# Fitting a nanobody to a DUF4258 protein

A tyrosine stands on a strand of the target, offering a ring to lean against and a hydroxyl for hydrogen bonding, with a short helix nearby. The target is a DUF4258 domain-containing protein from Micrococcales, and the binder is a nanobody. Every structure and every effect on binding described here is computed, not measured.

Target sequence: MPIEWTTSAGKHKVPREDVLYAIANATGSEELQGHPGETTTVYVGHPHGQTDRYIEVIVAVRPPATLTIFHAMPLTDLYRHLI

Starting nanobody: EVQLVESGGGTVQPGGSLRLSCEVSGTGNLRLVMGWDRQAPGKQRELVATILSFDNTFYADSVKGRFAISRDKDKNTVYLEMNNLKPEDTAVYYCDVLAVRPGSPEPLHSWGQGTQVTVSS

This is the structural model for those sequences.
Amino acid sequence: MPIEWTTSAGKHKVPREDVLYAIANATGSEELQGHPGETTTVYVGHPHGQTDRYIEVIVAVRPPATLTIFHAMPLTDLYRHLI
Amino acid sequence: EVQLVESGGGTVQPGGSLRLSCEVSGTGNLRLVMGWDRQAPGKQRELVATILSFDNTFYADSVKGRFAISRDKDKNTVYLEMNNLKPEDTAVYYCDVLAVRPGSPEPLHSWGQGTQVTVSS
Repeated sequence: MPIEWTTSAGKHKVPREDVLYAIANATGSEELQGHPGETTTVYVGHPHGQTDRYIEVIVAVRPPATLTIFHAMPLTDLYRHLI
Repeated sequence: EVQLVESGGGTVQPGGSLRLSCEVSGTGNLRLVMGWDRQAPGKQRELVATILSFDNTFYADSVKGRFAISRDKDKNTVYLEMNNLKPEDTAVYYCDVLAVRPGSPEPLHSWGQGTQVTVSS
């Protein structure tokens, strides 16, 4: 499955390895409303081991099989329930 | 080192069922995406199913409603349950994993050796 990074995914300067770590070890997730034919999910997780910090990451799975990351930043109140 | 070992392939009649298994080692808690691809003779390799964190799953349109991907609680073994099999499902099925690499923005993609699935009367 190819991974694509949008410009918006880099806006808050979260290192890409931290984004991927948070998805792999997420503490919560929620399906979001997205474009038809795509599945959009927010993940909340730690950016690495040995930290109390959380980040939020929004991804879409796009046909035929691309994982697109278009949002990554320190956790906001909107997704705090996914801790 | 990452290792993937597939099993459960075989020959079955149309309408039959098979369960593929894949044991994954060498990734620790760094498994980003696990899944199954397939390749039929003379065809391009295609995605069949994937599984991400919180068991969020995705399927190729050709297998939706017939195939189910899952994994064990330890996330070391991924399964593909294949039901209502058709001749067009005949292919080598490959397990794969996309793993986070600490200190790198590029994940590591690894595949198993493949297991043959044949659907014929």

Residues are numbered sequentially along each chain, not by an antibody scheme. All substitutions are in the binder, and each mutant is built on and compared with the template, the best design so far.

## 1. Asn56Pro

The binder's Asn56, in CDR2, hydrogen-bonds to target Tyr43. Can Asn56Pro out-bind the template? No, it is predicted to fall far short.

No reliable complex emerges. Proline removes the side-chain amide and restricts the backbone, which this version of the loop may not tolerate.

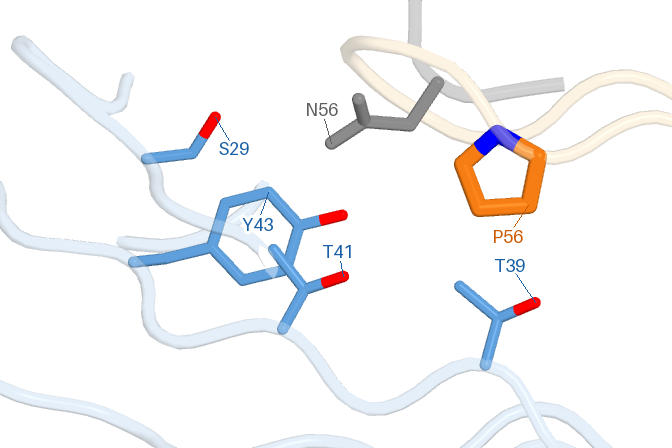
Asn56Pro, with the old side chain gray, the new one orange, and target Ser29, Thr39, Thr41 and Tyr43 blue. Dashes in these pictures mark polar contacts in a single prediction; some don't hold up in repeat predictions, and the text doesn't count them.

## 2. Ser53Pro/Phe58Tyr

In CDR2, Ser53 hydrogen-bonds to the backbone of target Ile23 and Ala24 and touches Tyr43, while Phe58 rests on target Thr39 and Val61. Is Ser53Pro/Phe58Tyr a better binder than the template? Yes, it is predicted to be, and it becomes the template.

Pro53 nestles against target Ile23 and Tyr43, with a backbone hydrogen bond to the latter, and Tyr58 keeps the Val61 contact. A compact ring may suit the space between helix and strand, though either substitution could account for the gain.

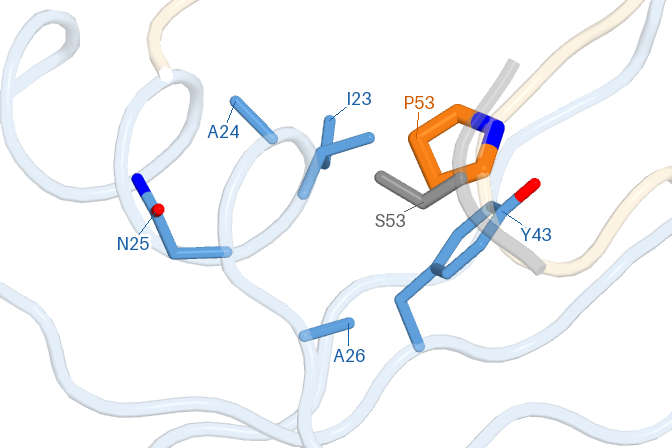
Ser53Pro beside target Ile23, Ala24 and Tyr43.

## 3. Phe54Ser/Leu98Ala

Phe54 in CDR2 lies along the target from Ala26 to Ser29, and Leu98 in CDR3 touches target Ile3. After Phe54Ser/Leu98Ala, does predicted binding go down? Yes, steeply.

The mutant has no dependable placement. Both substitutions strip away nonpolar surface, a likely cause, but their shares cannot be separated.

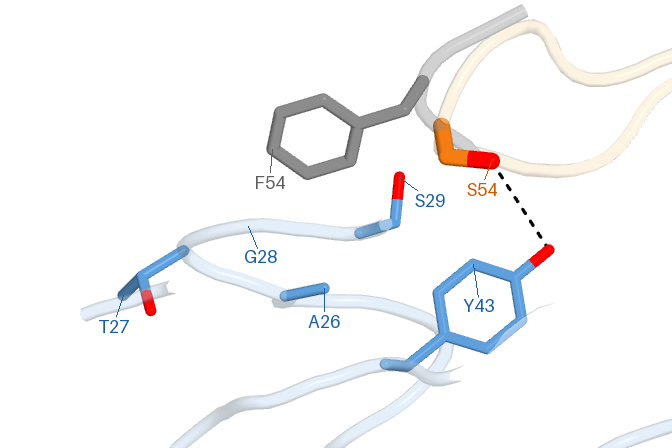
Phe54Ser near target Ala26, Thr27, Gly28 and Ser29.

## 4. Tyr58Leu

The binder's Tyr58 leans on target Val61. Does Tyr58Leu affect how the nanobody binds? It seems to: predicted binding weakens.

Leu58 still reaches Val61, so the contacts do not explain the loss. A flat ring may cover this patch better than a branched chain.

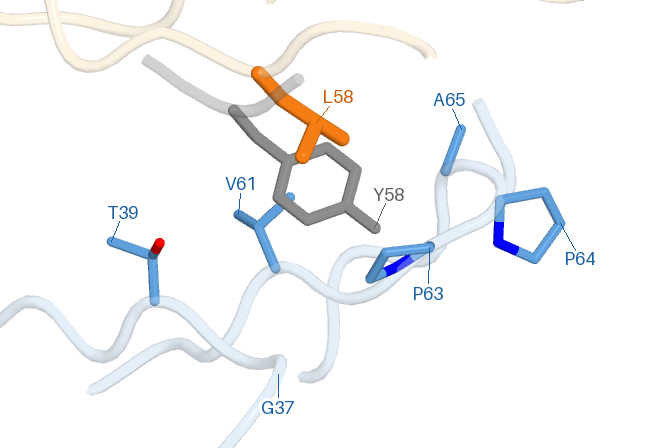
Tyr58Leu near target Thr39, Val61 and Pro63.

## 5. Pro53Met/Tyr58Val

Pro53 sits against target Ile23 and Tyr43, and Tyr58 against target Val61. Can Pro53Met/Tyr58Val out-bind the template? No, in the prediction it trails by a wide margin.

Met53 adds target Ala24 to its neighbors, and Val58 adds Thr39 and Pro63. In CDR1, however, Asn29 loses a hydrogen bond to target Asn25, and Leu30 leaves target Tyr21. Replacing both rings may shift the binder's seating.

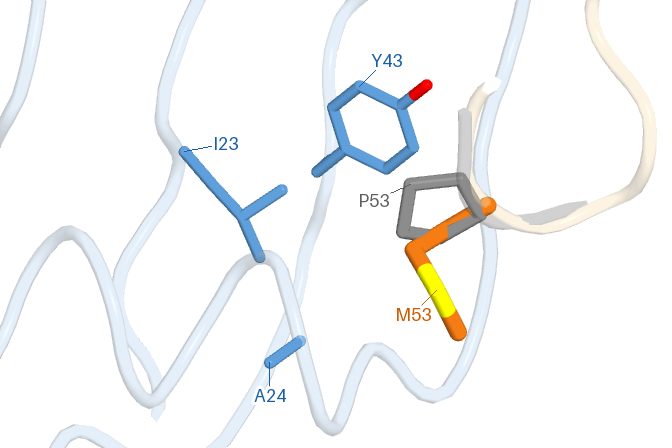
Pro53Met beside target Ile23, Ala24 and Tyr43.

## 6. Asn56Pro/His109Gln

In this template, Asn56 hydrogen-bonds to target Ser29 and Tyr43, and His109 in CDR3 only grazes target Met1. Is the Asn56Pro/His109Gln version the better binder? Yes, the prediction favors it, and both substitutions carry forward.

Pro56 rests on target Thr41, and Gln109 hydrogen-bonds to the Met1 backbone. The binder's Leu52 and Tyr58 gain contacts with target Tyr43 and Pro63 respectively, and its Thr57 makes a backbone hydrogen bond to target Thr39.

Asn56Pro alone fared badly in mutant 1. Perhaps Pro53 and Tyr58 now prepare the loop for it, or Gln109 compensates.

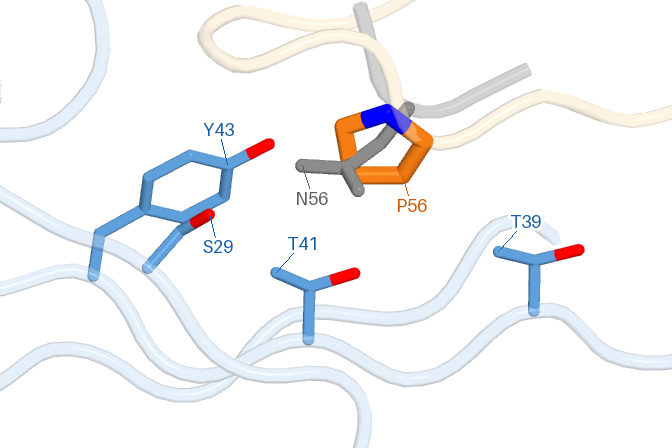
Asn56Pro near target Ser29, Thr39, Thr41 and Tyr43.

## 7. Gln109Leu

The binder's Gln109 hydrogen-bonds to the backbone of target Met1. Does Gln109Leu lower predicted binding? Yes, it goes down.

Leu109 merely brushes Met1, and the binder's Tyr58 loses target Pro63. Leucine is similar in size but has no amide, suggesting that the hydrogen bond matters.

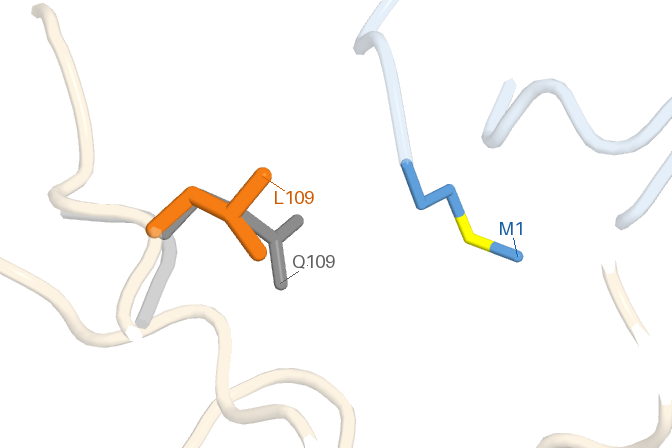
Gln109Leu beside target Met1.

## 8. Leu52Pro/Ser104Arg

Leu52 in CDR2 touches target Tyr43 and Val61, while Ser104 in CDR3 hardly reaches target Glu17. Does Leu52Pro/Ser104Arg change binding? It appears to: predicted binding weakens greatly.

No convincing complex forms, so there is no sign of arginine pairing with Glu17. Proline may distort CDR2 and leave a nonpolar patch uncovered, although Arg104 could contribute to the loss.

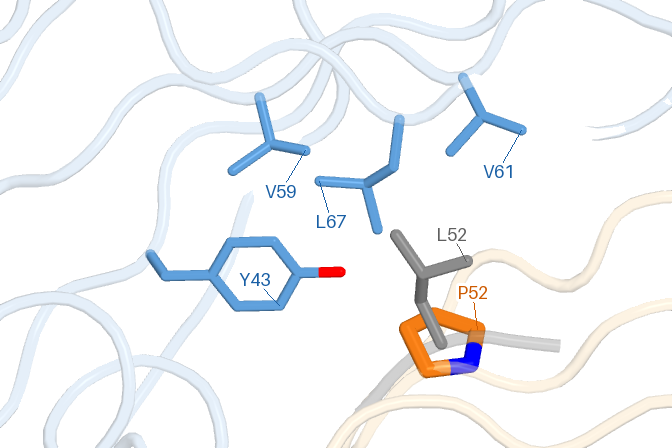
Leu52Pro near target Tyr43, Val59, Val61 and Leu67.

## 9. Pro53Phe/Phe54Gln

Pro53 meets target Ile23 and Tyr43, and Phe54 covers target Ala26 to Ser29. Can Pro53Phe/Phe54Gln out-bind the template? No, it is predicted to be far weaker.

Phe53 touches target Ala26 and Tyr43 but loses the backbone hydrogen bond, and Gln54 finds no lasting partner. The binder's Pro56 and Thr57 also lose their holds on target Thr41 and Thr39. Bulk at 53, polarity at 54, or both may lift the loop away.

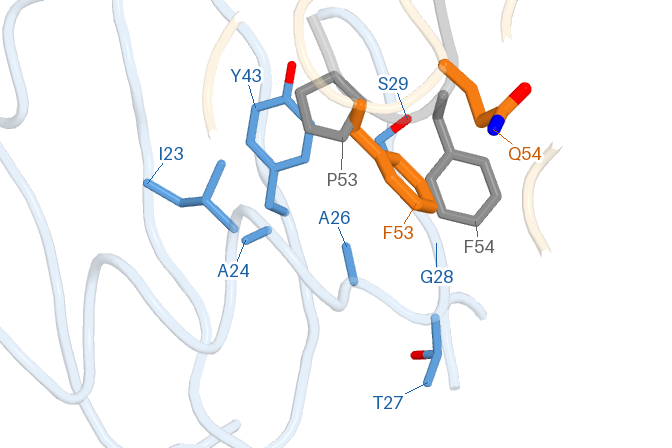
Pro53Phe/Phe54Gln near target Ile23, Ala26, Gly28, Ser29 and Tyr43.

## 10. Leu30Met/Pro53Thr

Leu30 in CDR1 skims target Ala24 and Asn25, while Pro53 lies against target Ile23 and Tyr43. Is Leu30Met/Pro53Thr a better binder than the template? No, it is predicted to be a much poorer one.

Met30 reaches target Tyr21. Thr53 hydrogen-bonds to the Ile23 backbone, much as serine did, but lacks proline's backbone bond to Tyr43. The binder's Leu52 trades target Val61 for Ile23 and Leu67, and framework Leu47 leaves target Met1 and Ala65. Losing proline's rigidity may reseat the binder, though Met30 is not ruled out.

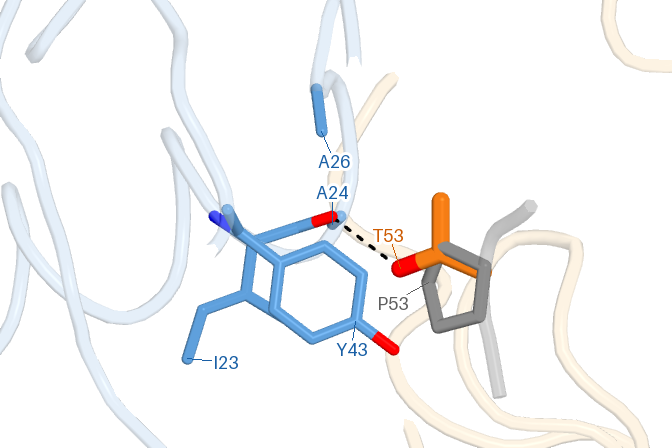
Pro53Thr beside target Ile23, Ala24, Ala26 and Tyr43.

## 11. Leu52Ser/Leu98Gln

Leu52 contacts target Tyr43 and Val61, and Leu98 contacts target Ile3. After Leu52Ser/Leu98Gln, does predicted binding fall? Yes, by a great deal.

The modelled binder has no reliable position on the target. Polar side chains probably make poor partners for these greasy surfaces, but neither substitution is tested alone.

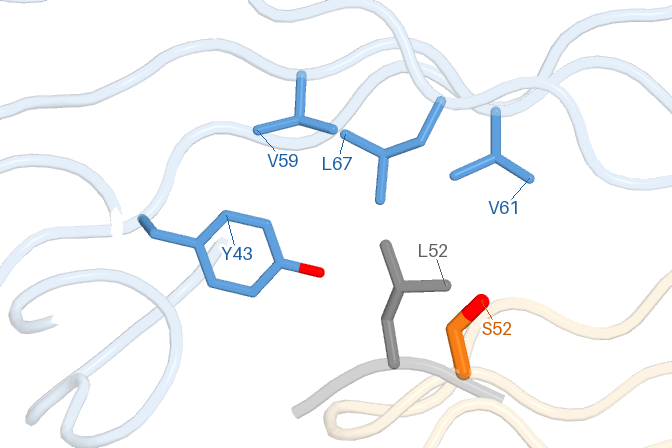
Leu52Ser near target Tyr43, Val59, Val61 and Leu67.

## 12. Phe54Leu

The binder's Phe54 spans target Ala26, Thr27, Gly28 and Ser29. Does Phe54Leu affect binding? It seems to: predicted binding improves, and this mutant becomes the template.

Leu54 keeps all those neighbors except Thr27, so added contact is not the explanation. Leucine may fit this stretch of small residues more comfortably, while keeping the nonpolar character that serine and glutamine lack.

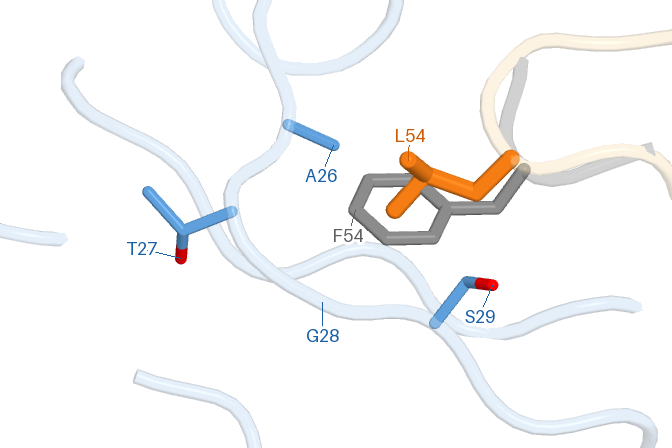
Phe54Leu along target Ala26, Thr27, Gly28 and Ser29.

## 13. Leu32Pro/Pro107Ser

Leu32 in CDR1 presses against Leu20, Ile23 and Ala24 of the target helix, and Pro107 in CDR3 touches target Ile3 and Leu20. Can Leu32Pro/Pro107Ser out-bind the template? No, it falls short in the prediction.

Pro32 makes no persistent contact, Ser107 only brushes its partners, and the binder's Asn29 loses its hydrogen bonds to target Asn25. New contacts elsewhere apparently cannot make up for uncovering the helix's nonpolar face.

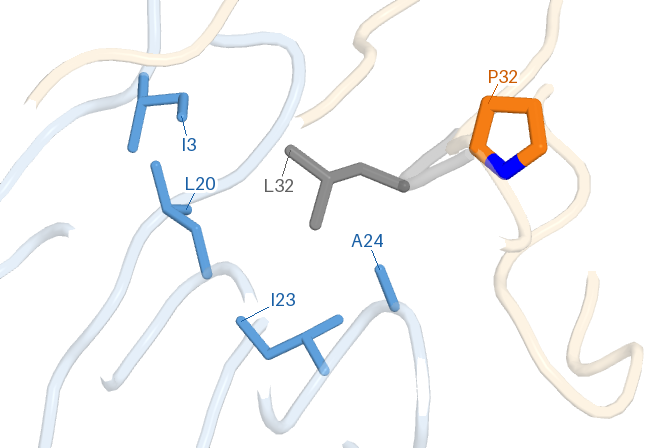
Leu32Pro near target Ile3, Leu20, Ile23 and Ala24.

## 14. Val100Phe/Pro105Ala

In CDR3, Val100 touches target Leu20, and Pro105 rests on target Arg16. Is Val100Phe/Pro105Ala the better binder? No, it is predicted to be poorer.

Phe100 also reaches target Ala24, but Ala105 leaves Arg16. The binder's Asn29 loses its bonds to target Asn25, and Leu52 slips off target Tyr43. The larger ring may crowd the helix, or alanine may loosen the loop.

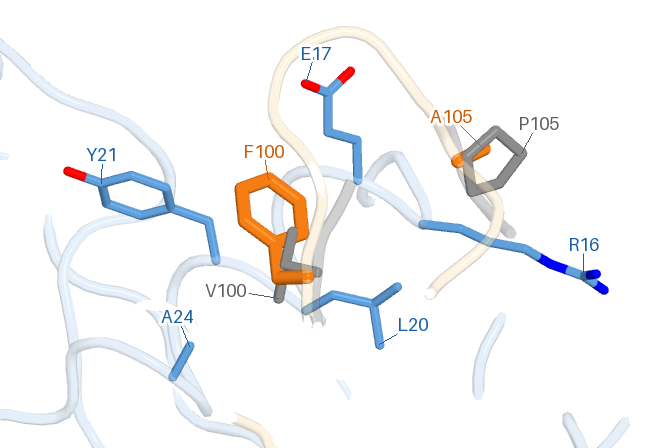
Val100Phe/Pro105Ala near target Arg16, Glu17, Leu20 and Ala24.

## 15. Arg31Ile/Pro105Lys

Arg31 in CDR1 scarcely touches target Ala24, and Pro105 lies against target Arg16. Does Arg31Ile/Pro105Lys reduce predicted binding? No, it stays about level, and the template is kept.

Ile31 remains peripheral, while Lys105 touches target Arg16 and Glu17. The binder's Asn29 again loses its bonds to target Asn25, so either they are dispensable or the new contacts offset them.

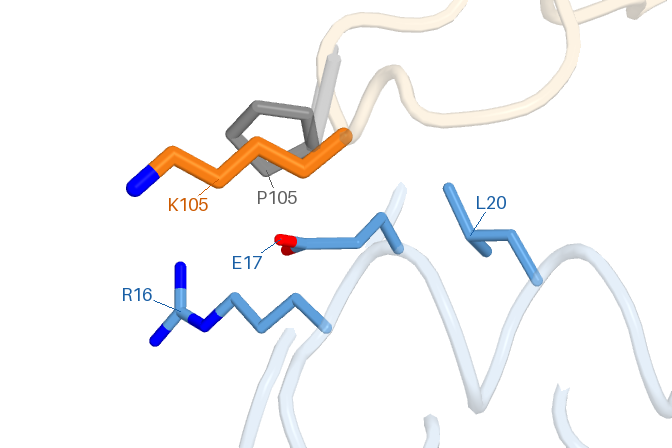
Pro105Lys beside target Arg16, Glu17 and Leu20.

## 16. Leu32Ala

The binder's Leu32 covers target Leu20, Ile23 and Ala24. Does Leu32Ala affect binding? It seems to: predicted binding weakens.

Ala32 keeps no stable hold on the helix. As in mutant 13, the binder's Asn29 loses its bonds to target Asn25, and Val33 leaves target Met1. This single substitution suggests that leucine's reach anchors CDR1, something neither alanine nor proline supplies.

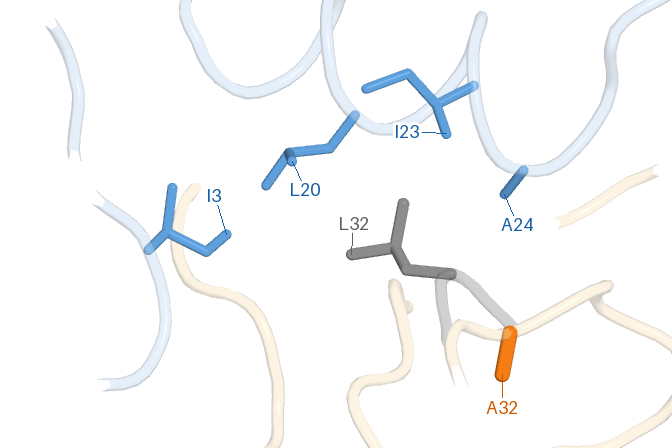
Leu32Ala near target Ile3, Leu20, Ile23 and Ala24.

## What the target wants

The best design is mutant 12, carrying Ser53Pro/Phe54Leu/Asn56Pro/Phe58Tyr/His109Gln. It is predicted to bind far better than the starting nanobody, with a confidently modelled interface.

Final nanobody: EVQLVESGGGTVQPGGSLRLSCEVSGTGNLRLVMGWDRQAPGKQRELVATILPLDPTYYADSVKGRFAISRDKDKNTVYLEMNNLKPEDTAVYYCDVLAVRPGSPEPLQSWGQGTQVTVSS

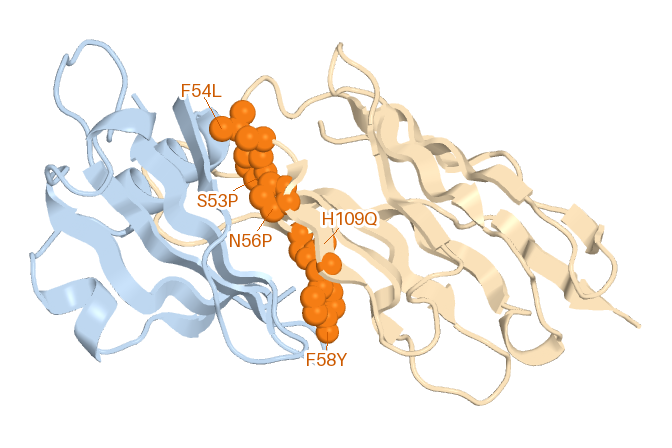
The final complex, with the target pale blue, the binder pale orange, and side chains that differ from the start as orange spheres.

The predictions favor a largely nonpolar CDR2 fitted around target Tyr43. That means leucine at binder position 52, proline at 53, leucine at 54 over target Ala26 to Ser29, and an aromatic ring at 58 beside target Val61. Proline at 56 is favored only in company with the other retained substitutions.

They also favor Leu32 against the target helix and a hydrogen-bonding glutamine at 109 for the backbone of target Met1. The binder's Leu98, Val100 and Pro107 cover target Ile3 and Leu20, though they are only ever changed in double mutants. Binder positions 31 and 105 look more tolerant.

The predictions disfavor shortening Leu32 or putting leucine at 58 or 109. On the less certain evidence of paired substitutions, they also argue against replacing Pro53 or placing polar side chains at 52, 54 or 98.